# Nanobody changes against a C11orf68 homolog

The target is the UPF0696 protein C11orf68 homolog from Saccostrea cucullata.

Target sequence: DDGFGWIRVVRSEKSKYENDSDEMDVLGLKEAWENLKASARDISKDKIFELANNFRVTAGKWMFFVSTGGKGDYLWSLVAKGIVNGNTLARKAKISASTLGRECPYANVHVVCIKNDNFCDEDQVYESERTIRSLGIKCQLQYKPDIFTRLEVYKNNIWNLRPTIYISNFDVISNATIIKEVW

Starting nanobody, numbered sequentially along the chain: QVQLVESGGGLVQTGDSLRLSCAASGRTISDAALGWFRQAPGKERELVAAISRRYDRTYYADFAKGRFTISRDNAKNMLYLRMSSLKPEDTAVYYCAADTKNNGYRHPSGYDYWGQGTQVTVSS

This is the structural model for those sequences.
């Protein structure tokens, strides 16, 4: 995912928990996935954790969606400033954008992705959500591990796996968030 | 660096309750996620329950839900598993484990320290 249609912000260069390509074994992951599909009747959440850890494909992201316009620009600016200023656990974020020189067929919806290093560490995922909320982001957040994208496991797959594994809702009346595991 | 020692296993009857303890030494485990696993003869080691390093979130295998309770006492450097309504199918060696490197606590691949295990046998 190298930039066509995305605007990115990064706080630092590679660090101890950034997914380093030298540490990830995507080819090994895909081979193991093919073997698992051929030999297993059911593919469980436990197996997804095992694959992620064994092949070090552990990154994931909180996502939210915004309409084109001032609110979207404002919310993105909160995220970008939070990343740059060190106010979030996340050190990387991106937002989808219109393509230069070619009109994007996207209606008027953009996705903001805010990355963390390891979805298998629920404490890290929850802490990332908290720091996103501390920026004033109050819309619904959805969490998707990168492993599902790399294995081409999309919604409505034959294994009934959900690529979105957490949903976070903010209740403005109670000023609190509720995170539900949905996979 | 960390040593984990289980205790409290033994022979019990169907329907009984039992509490397993896991003492950690070498350093505090307050920043670690912790888990209980079990392994019956001829079977793979499986997660029983896990507890997060922060916010005391817990996870239970389906067979354990409603019957088993995981808890921790950071001041005493202890992990516990209270098992109730025990069945012969619960017969296994039970292991405590720690994830000190934040690799994830829902799967054995995330754990870097393991105890030697304690036998639980449930007679019919």
């Amino acid at each position: 995912d190298d930039g066509f249609g995305w605007i990115r912000v990064v706080r630092s260069e590679k660090s101890k928990y950034e997914n380093d390509s030298d540490e990830m074994d995507v080819l090994g992951l895909k081979e193991a996935w093919e073997n698992l599909k051929a030999s297993a009747r059911d593919i469980s959440k436990d197996k997804i954790f095992e694959l992620a850890n064994n092949f070090r494909v552990t990154a994931g992201k909180w996502m939210f969606f915004v309409s084109t316009g001032g609110k979207g620009d404002y919310l993105w600016s909160l995220v970008a400033k939070g990343i740059v200023n060190g106010n979030t656990l996340a050190r990387k974020a991106k937002i989808s954008a219109s393509t230069l020189g070619r009109e994007c067929p996207y209606a008027n919806v953009h996705v903001v992705c805010i990355k963390n290093d390891n979805f298998c560490d629920e404490d890290q995922v929850y802490e990332s959500e908290r720091t996103i909320r501390s920026l004033g982001i109050k819309c619904q957040l959805q969490y998707k591990p990168d492993i599902f994208t790399r294995l081409e496991v999309y919604k409505n797959n034959i294994w009934n796996l959900r690529p979105t594994i957490y949903i976070s809702n903010f209740d403005v009346i109670s000023n609190a968030t509720i995170i539900k595991e949905v996979w | 660096q960390v040593q984990l020692v289980e205790s409290g296993g033994g022979l019990v009857q169907t329907g009984d309750s039992l509490r397993l303890s896991c003492a950690a030494s070498g350093r505090t485990i307050s920043d670690a996620a912790l888990g209980w696993f079990r392994q019956a003869p001829g079977k793979e080691r499986e997660l029983v329950a896990a507890i997060s390093r922060r916010y005391d979130r817990t996870y239970y295998a389906d067979f354990a839900k409603g019957r088993f309770t995981i808890s921790r006492d950071n001041a005493k450097n202890m992990l516990y598993l209270r098992m109730s309504s025990l069945k012969p199918e619960d017969t296994a060696v039970y292991y405590c484990a720690a994830d000190t490197k934040n690799n994830g606590y829902r799967h054995p691949s995330g754990y870097d320290y393991w105890g030697q295990g304690t036998q639980v046998t449930v007679s019919s």

All structures and binding effects here, however plausible, are computed predictions rather than measurements.

## Arg54His, Asn103Tyr

Binder Arg54 bonds to target Asp123 and Glu127, while binder Asn103 only grazes the target. Is a gain, loss or no change predicted against the incumbent, the best design so far?

Result: A loss, so the starting design stays. No reliable pose emerges, perhaps because histidine cannot replace the salt bridge to target Glu127.

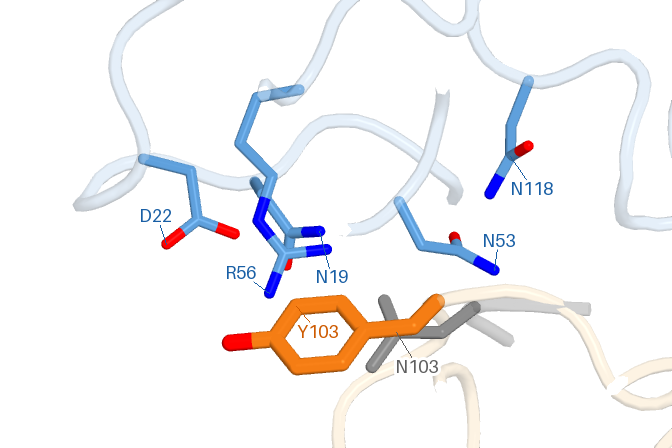
Binder Asn103Tyr near target Asn53, Arg56 and Asn118, with the old side chain gray, the new orange and target residues blue. In every panel, a dashed line is a polar contact in that particular model; the text follows the consensus of the predictions, so the two can differ.

## Arg53Lys, Tyr55Asp, Arg57Ser, Ser109Phe

Both binder arginines pair with target Asp123, which binder Tyr55 brushes. Binder Ser109 hydrogen-bonds to target Asn53. How is predicted recognition affected?

Result: It suffers greatly. The pose is uncertain, but aspartate may be repelled by this acidic patch.

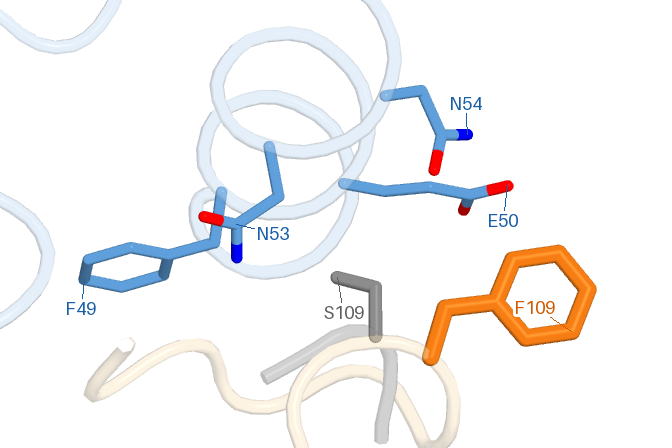
Binder Ser109Phe overlaid near target Phe49, Asn53 and Asn54.

## Arg54Lys, Tyr59Arg, Tyr105Leu, Ser109Met

Binder Arg54, Tyr105 and Ser109 bond to target Glu127, Glu122 and Asn53 respectively. Binder Tyr59 has no lasting contact. Keep this mutant or drop it?

Result: Drop it; predicted binding suffers. Placement is unclear, though leucine and methionine both lack the hydroxyls that made hydrogen bonds.

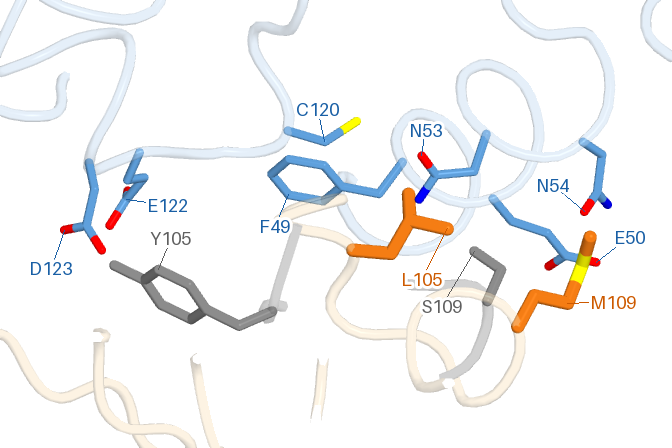
Binder Tyr105Leu and Ser109Met overlaid near target Asn53 and Glu122.

## Arg53Gly, Tyr55Trp, Asn102Val, Tyr105Phe

Binder Arg53 bridges target Asp121 and Asp123, with binder Tyr55 at the fringe. Binder Asn102 and Tyr105 bond to target Asn118 and Glu122. Would binding be unaffected?

Result: No, it is predicted to drop. Without a dependable pose, one guess is that glycine removes useful packing on target Asp123.

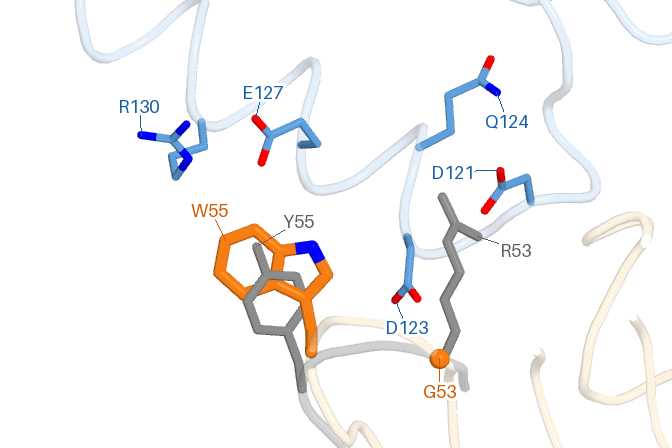
Binder Arg53Gly and Tyr55Trp near target Asp121, Asp123 and Glu127.

## Arg54Pro, Tyr55Glu, Asn102Gln, Tyr105Phe

Binder Arg54, Asn102 and Tyr105 bond to target Asp123, Asn118 and Glu122, while binder Tyr55 skims target Arg130. Should this mutant bind worse than the incumbent?

Result: Yes, far worse in the prediction, with no settled pose. Proline may distort CDR2, and glutamate adds acid beside acid.

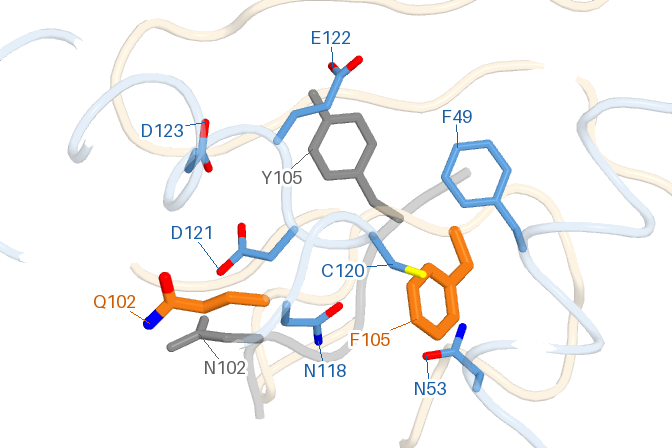
Binder Tyr105Phe and Asn102Gln overlaid near target Asn118 and Glu122.

## Arg54Lys, Tyr55Thr, Arg57Met, Tyr105Phe

Binder Arg54 and Arg57 pair with target Glu127 and Asp123, flanking the lightly engaged Tyr55. Binder Tyr105 bonds to target Glu122. Is binding lost?

Result: Yes, predicted binding declines steeply. Several polar contacts are altered together, and the uncertain pose singles out none.

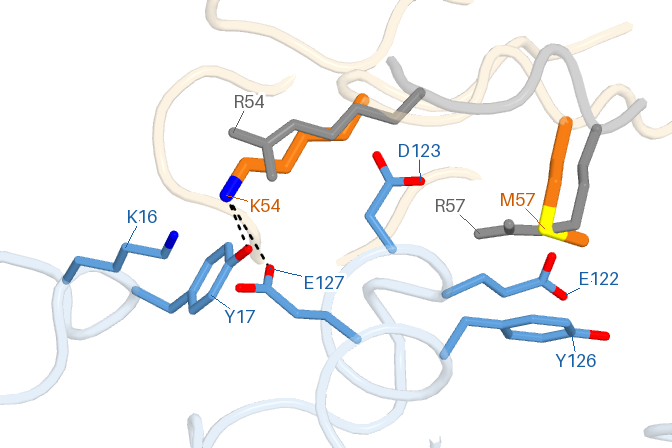
Binder Arg57Met and Arg54Lys near target Asp123, Tyr126 and Glu127.

## Arg57Lys, Gly104Trp

Binder Arg57 contacts target Glu122, Asp123 and Tyr126. Binder Gly104 lies just beside target Cys120 and Asp121. Gain, loss or no change?

Result: A predicted loss. No trustworthy pose appears; tryptophan may be too bulky for this spot in CDR3.

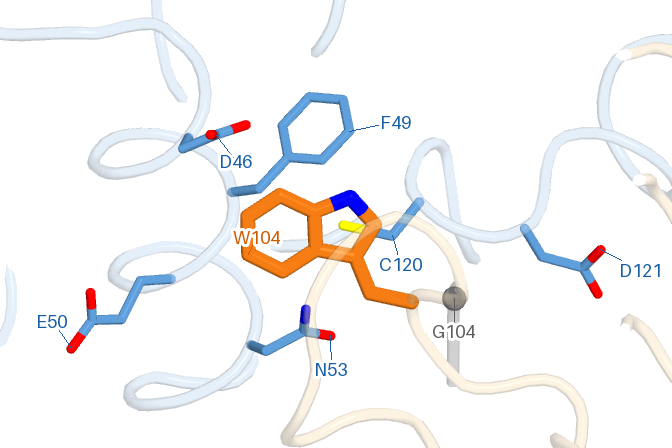
Binder Gly104Trp near target Phe49, Cys120 and Asp121.

## Gly104Asp, Arg106Lys

Binder Gly104 grazes target Asp121. Binder Arg106 rests on target Phe49 and bridges target Glu122 and Glu181. What happens to recognition?

Result: It is predicted to suffer badly, with placement unresolved. Aspartate may meet repulsion, and lysine lacks arginine's broad, flat bonding group.

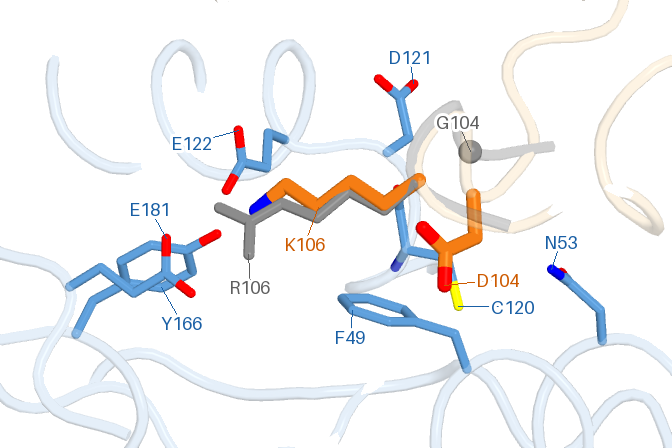
Binder Arg106Lys and Gly104Asp overlaid near target Asp121, Glu122 and Glu181.

## Gly104Asp, Arg106Tyr

Binder Gly104 again borders target Asp121, and binder Arg106 holds target Glu122 and Glu181. Would you keep this pair or drop it?

Result: Drop it; predicted binding falls sharply, without a firm pose. Tyrosine cannot form salt bridges, but the aspartate shared with the previous mutant could explain both losses.

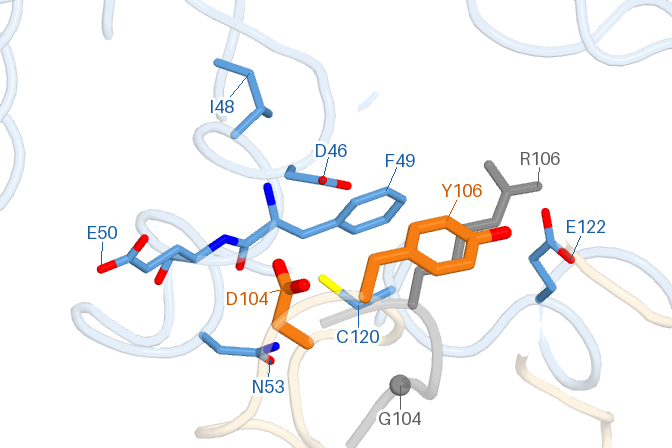
Binder Arg106Tyr and Gly104Asp overlaid near target Phe49 and Glu122.

## Arg57Lys, Lys101Ser

Binder Arg57 packs against target Tyr126 and pairs with target Asp123. Binder Lys101 has no persistent partner. Would these changes leave binding alone?

Result: No, a large drop is predicted. The pose is unreliable, and the original contacts do little to explain so big an effect.

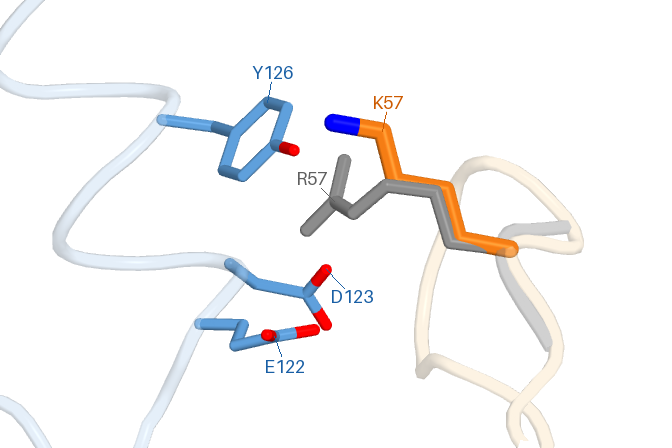
Binder Arg57Lys overlaid near target Glu122, Asp123 and Tyr126.

## Ser52Arg, Asn102Glu

Binder Ser52 only brushes target Asp123, and binder Asn102 makes a backbone hydrogen bond with target Asn118. Should this mutant trail the incumbent?

Result: Yes, predicted binding is far worse. No clear pose forms; arginine may crowd CDR2, or glutamate may clash with nearby acids.

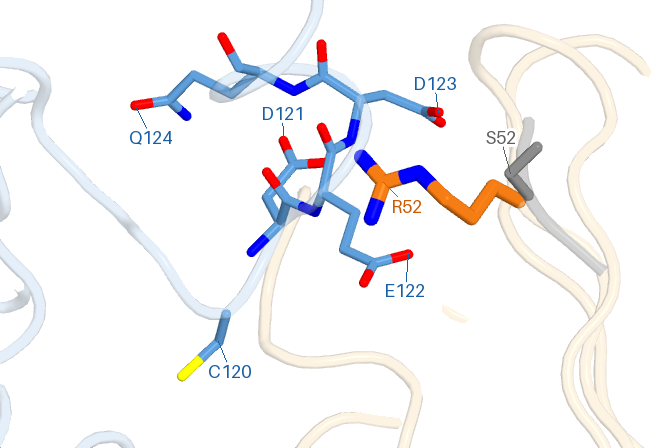
Binder Ser52Arg overlaid near target Asp121, Glu122 and Asp123.

## Asn102Phe, Tyr105Arg

Binder Asn102 bonds to target Asn118, while binder Tyr105 leans on and hydrogen-bonds to target Glu122. Is binding lost?

Result: No, a gain is predicted, and this becomes the incumbent. In a shifted pose, binder Phe102 keeps the backbone bond and packs against target Asp121. Binder Arg105 forms salt bridges with target Asp46 and Glu50, though binder His107 and Ser109 lose contacts. Charge pairing plausibly helps, but neither change is tested alone.

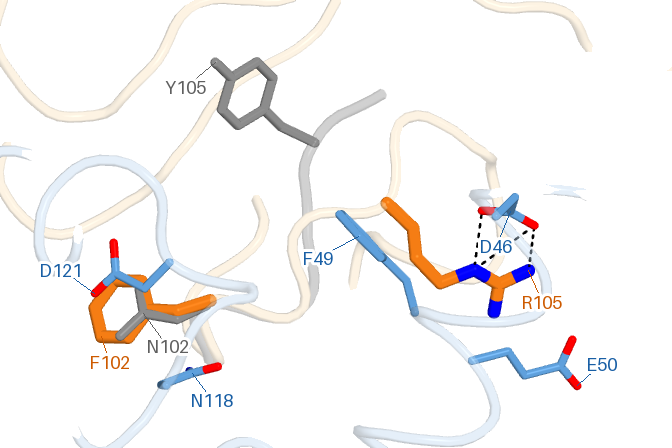
Binder Tyr105Arg and Asn102Phe in the new pose, near target Asp46, Glu50 and Asp121.

## Arg53Tyr, Tyr59Pro, Phe102Gly, Arg105Tyr

Binder Arg53 and Phe102 contact target Asp121, binder Tyr59 now bonds to target Glu122, and binder Arg105 bridges target Asp46 and Glu50. Gain, loss or no change?

Result: A large predicted loss, with no convincing pose. Giving up binder Arg105's salt bridges may hurt, as may proline in the strand at 59.

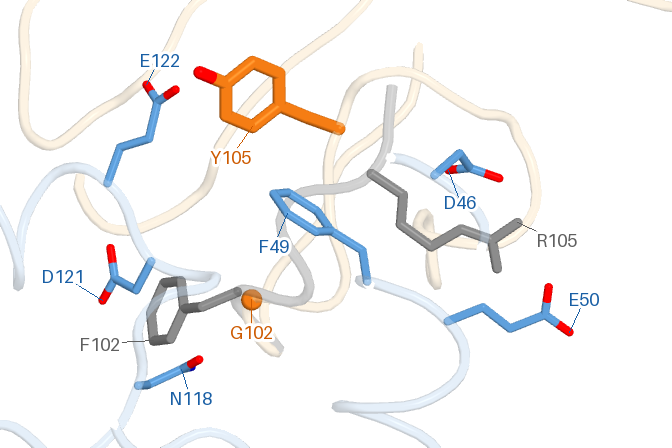
Binder Arg105Tyr and Phe102Gly overlaid near target Asp46, Glu50 and Asp121.

## Tyr55Arg, Arg105Ile

Binder Tyr55 skims target Asp123, Glu127 and Arg130, while binder Arg105 pairs with target Asp46 and Glu50. How does recognition respond?

Result: It suffers greatly in the model. The pose is doubtful, but isoleucine offers those acids no partner.

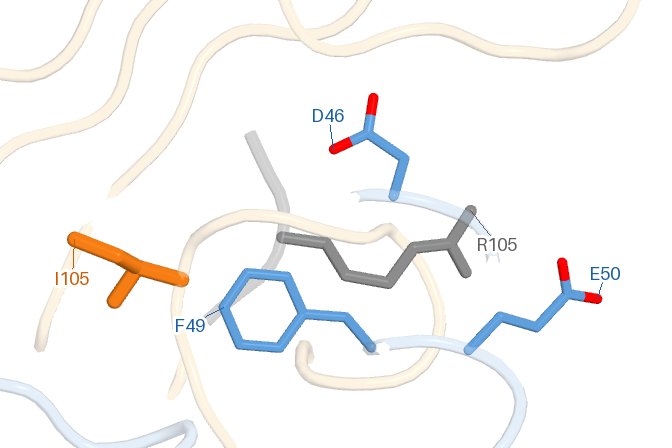
Binder Arg105Ile near target Asp46, Phe49 and Glu50.

## Arg57Pro, Asn103Leu

Binder Arg57 bridges target Glu122 and Asp123, and binder Asn103 has a backbone bond with target Asn53. Keep or drop?

Result: Drop it; predicted binding is much weaker. Placement is uncertain, and proline may strain CDR2.

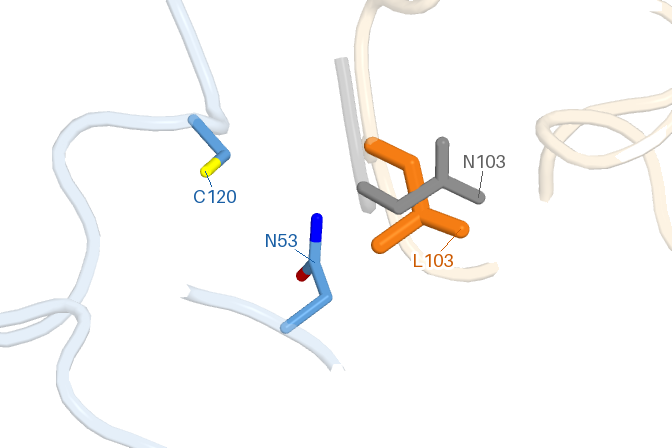
Binder Asn103Leu overlaid near target Asn53 and Cys120.

## Arg53Tyr, Arg57Leu, Asn103Arg, His107Phe

Binder Arg53 and Arg57 pair with the target's Asp121–Asp123 stretch. Binder Asn103 bonds to target Asn53, and binder His107 rests on target Asp46. Would binding be unaffected?

Result: No, it is predicted to rise, giving a new incumbent. The pose shifts, and binder Tyr53 hydrogen-bonds to target Asp121 while packing against Asp123. Binder Leu57 covers target Glu122 and Tyr126, binder Phe107 covers target Asp46, Phe49 and Glu50, and binder Arg103 pairs with target Asp22. Binder Tyr55 gains contacts too.

Better packing may outweigh the lost salt bridges. Arg53Tyr also appeared in a losing mutant, so the credit belongs to the combination.

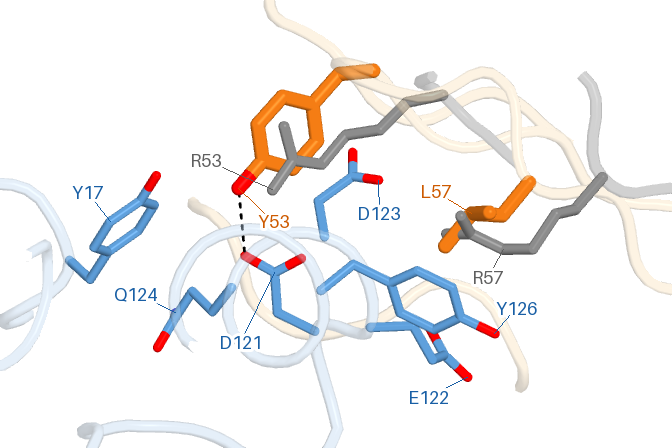
Binder Arg53Tyr and Arg57Leu near target Asp121, Asp123 and Tyr126.

## Ser52Gly, Phe102Asn

Binder Ser52 now hydrogen-bonds to target Asp123. Binder Phe102 lies against target Tyr17 and bonds to target Asn118. Should this mutant bind worse?

Result: No, it is predicted to bind better and becomes the incumbent. Binder Gly52 scarcely reaches the target, and binder Asn102 keeps only the backbone bond. However, binder Tyr55 gains a hydrogen bond to target Glu127, and binder Leu57 settles against target Asp123. Smaller residues may let their neighbors fit more closely.

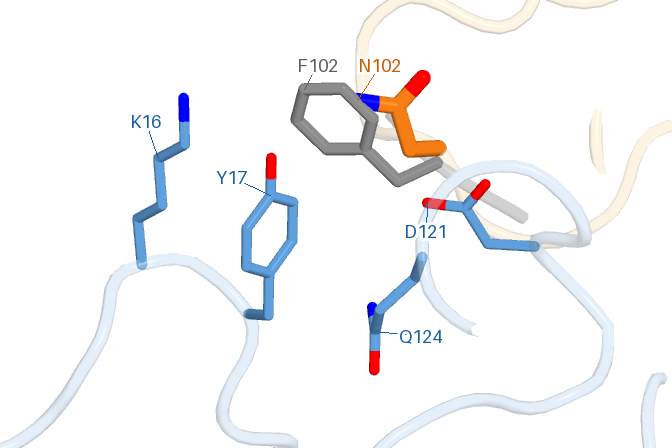
Binder Phe102Asn near target Lys16, Tyr17 and Asp121.

## Tyr55Glu, Asn102Arg

Binder Tyr55 now packs against target Asp123, Tyr126, Glu127 and Arg130, while binder Asn102 bonds to target Asn118. Is binding lost?

Result: Yes, predicted binding falls sharply, so the incumbent stays. Binder Glu55 makes no lasting contact, and binder Arg102 keeps the backbone bond but approaches the like-charged target Lys16. Binder Arg105 also loses a salt bridge to target Asp121. Lost packing and repulsion probably both contribute.

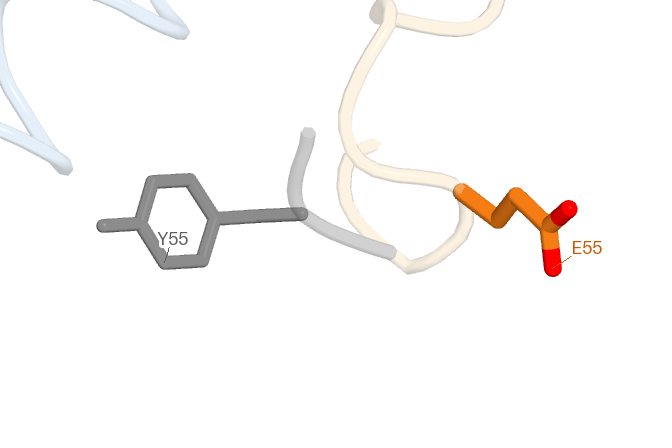
Binder Tyr55Glu in the new pose, with no target residue near enough to draw.

## What does this target want from a binder?

The best design carries Ser52Gly, Arg53Tyr, Arg57Leu, Asn103Arg, Tyr105Arg and His107Phe. It is predicted to bind far better than the start, with a confidently modelled interface.

Final sequence: QVQLVESGGGLVQTGDSLRLSCAASGRTISDAALGWFRQAPGKERELVAAIGYRYDLTYYADFAKGRFTISRDNAKNMLYLRMSSLKPEDTAVYYCAADTKNRGRRFPSGYDYWGQGTQVTVSS

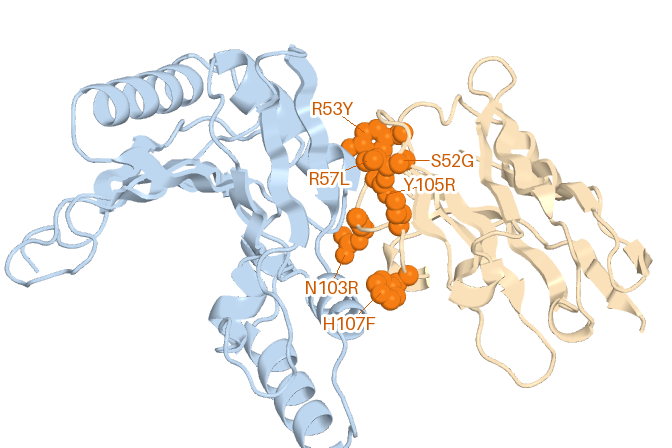
The final complex, with the target pale blue, the binder pale orange and changed side chains as orange spheres.

The predictions favor arginines facing the target's acids. Binder Arg54 pairs with target Glu127, binder Arg105 now with target Asp121, Glu122 and Asp123, and binder Arg106 with target Glu122 and Glu181.

Around these, they favor packing: binder Tyr53, Tyr55 and Leu57 along the target helix bearing Asp123 and Tyr126, and binder Phe107 against target Phe49 and Glu50. Binder Asn102 and Arg103 add backbone bonds to target Asn118, and binder Ser109 hydrogen-bonds to target Asn53 and Asn54. A small residue seems to suit binder position 52.

The predictions disfavor acids at binder positions 55, 102 and 104, prolines in CDR2, and replacing binder Arg54, Tyr55, Gly104 or Arg106, although each was tested only alongside other changes. Positive charge alone seems insufficient, since every mutant swapping arginine for lysine fares worse.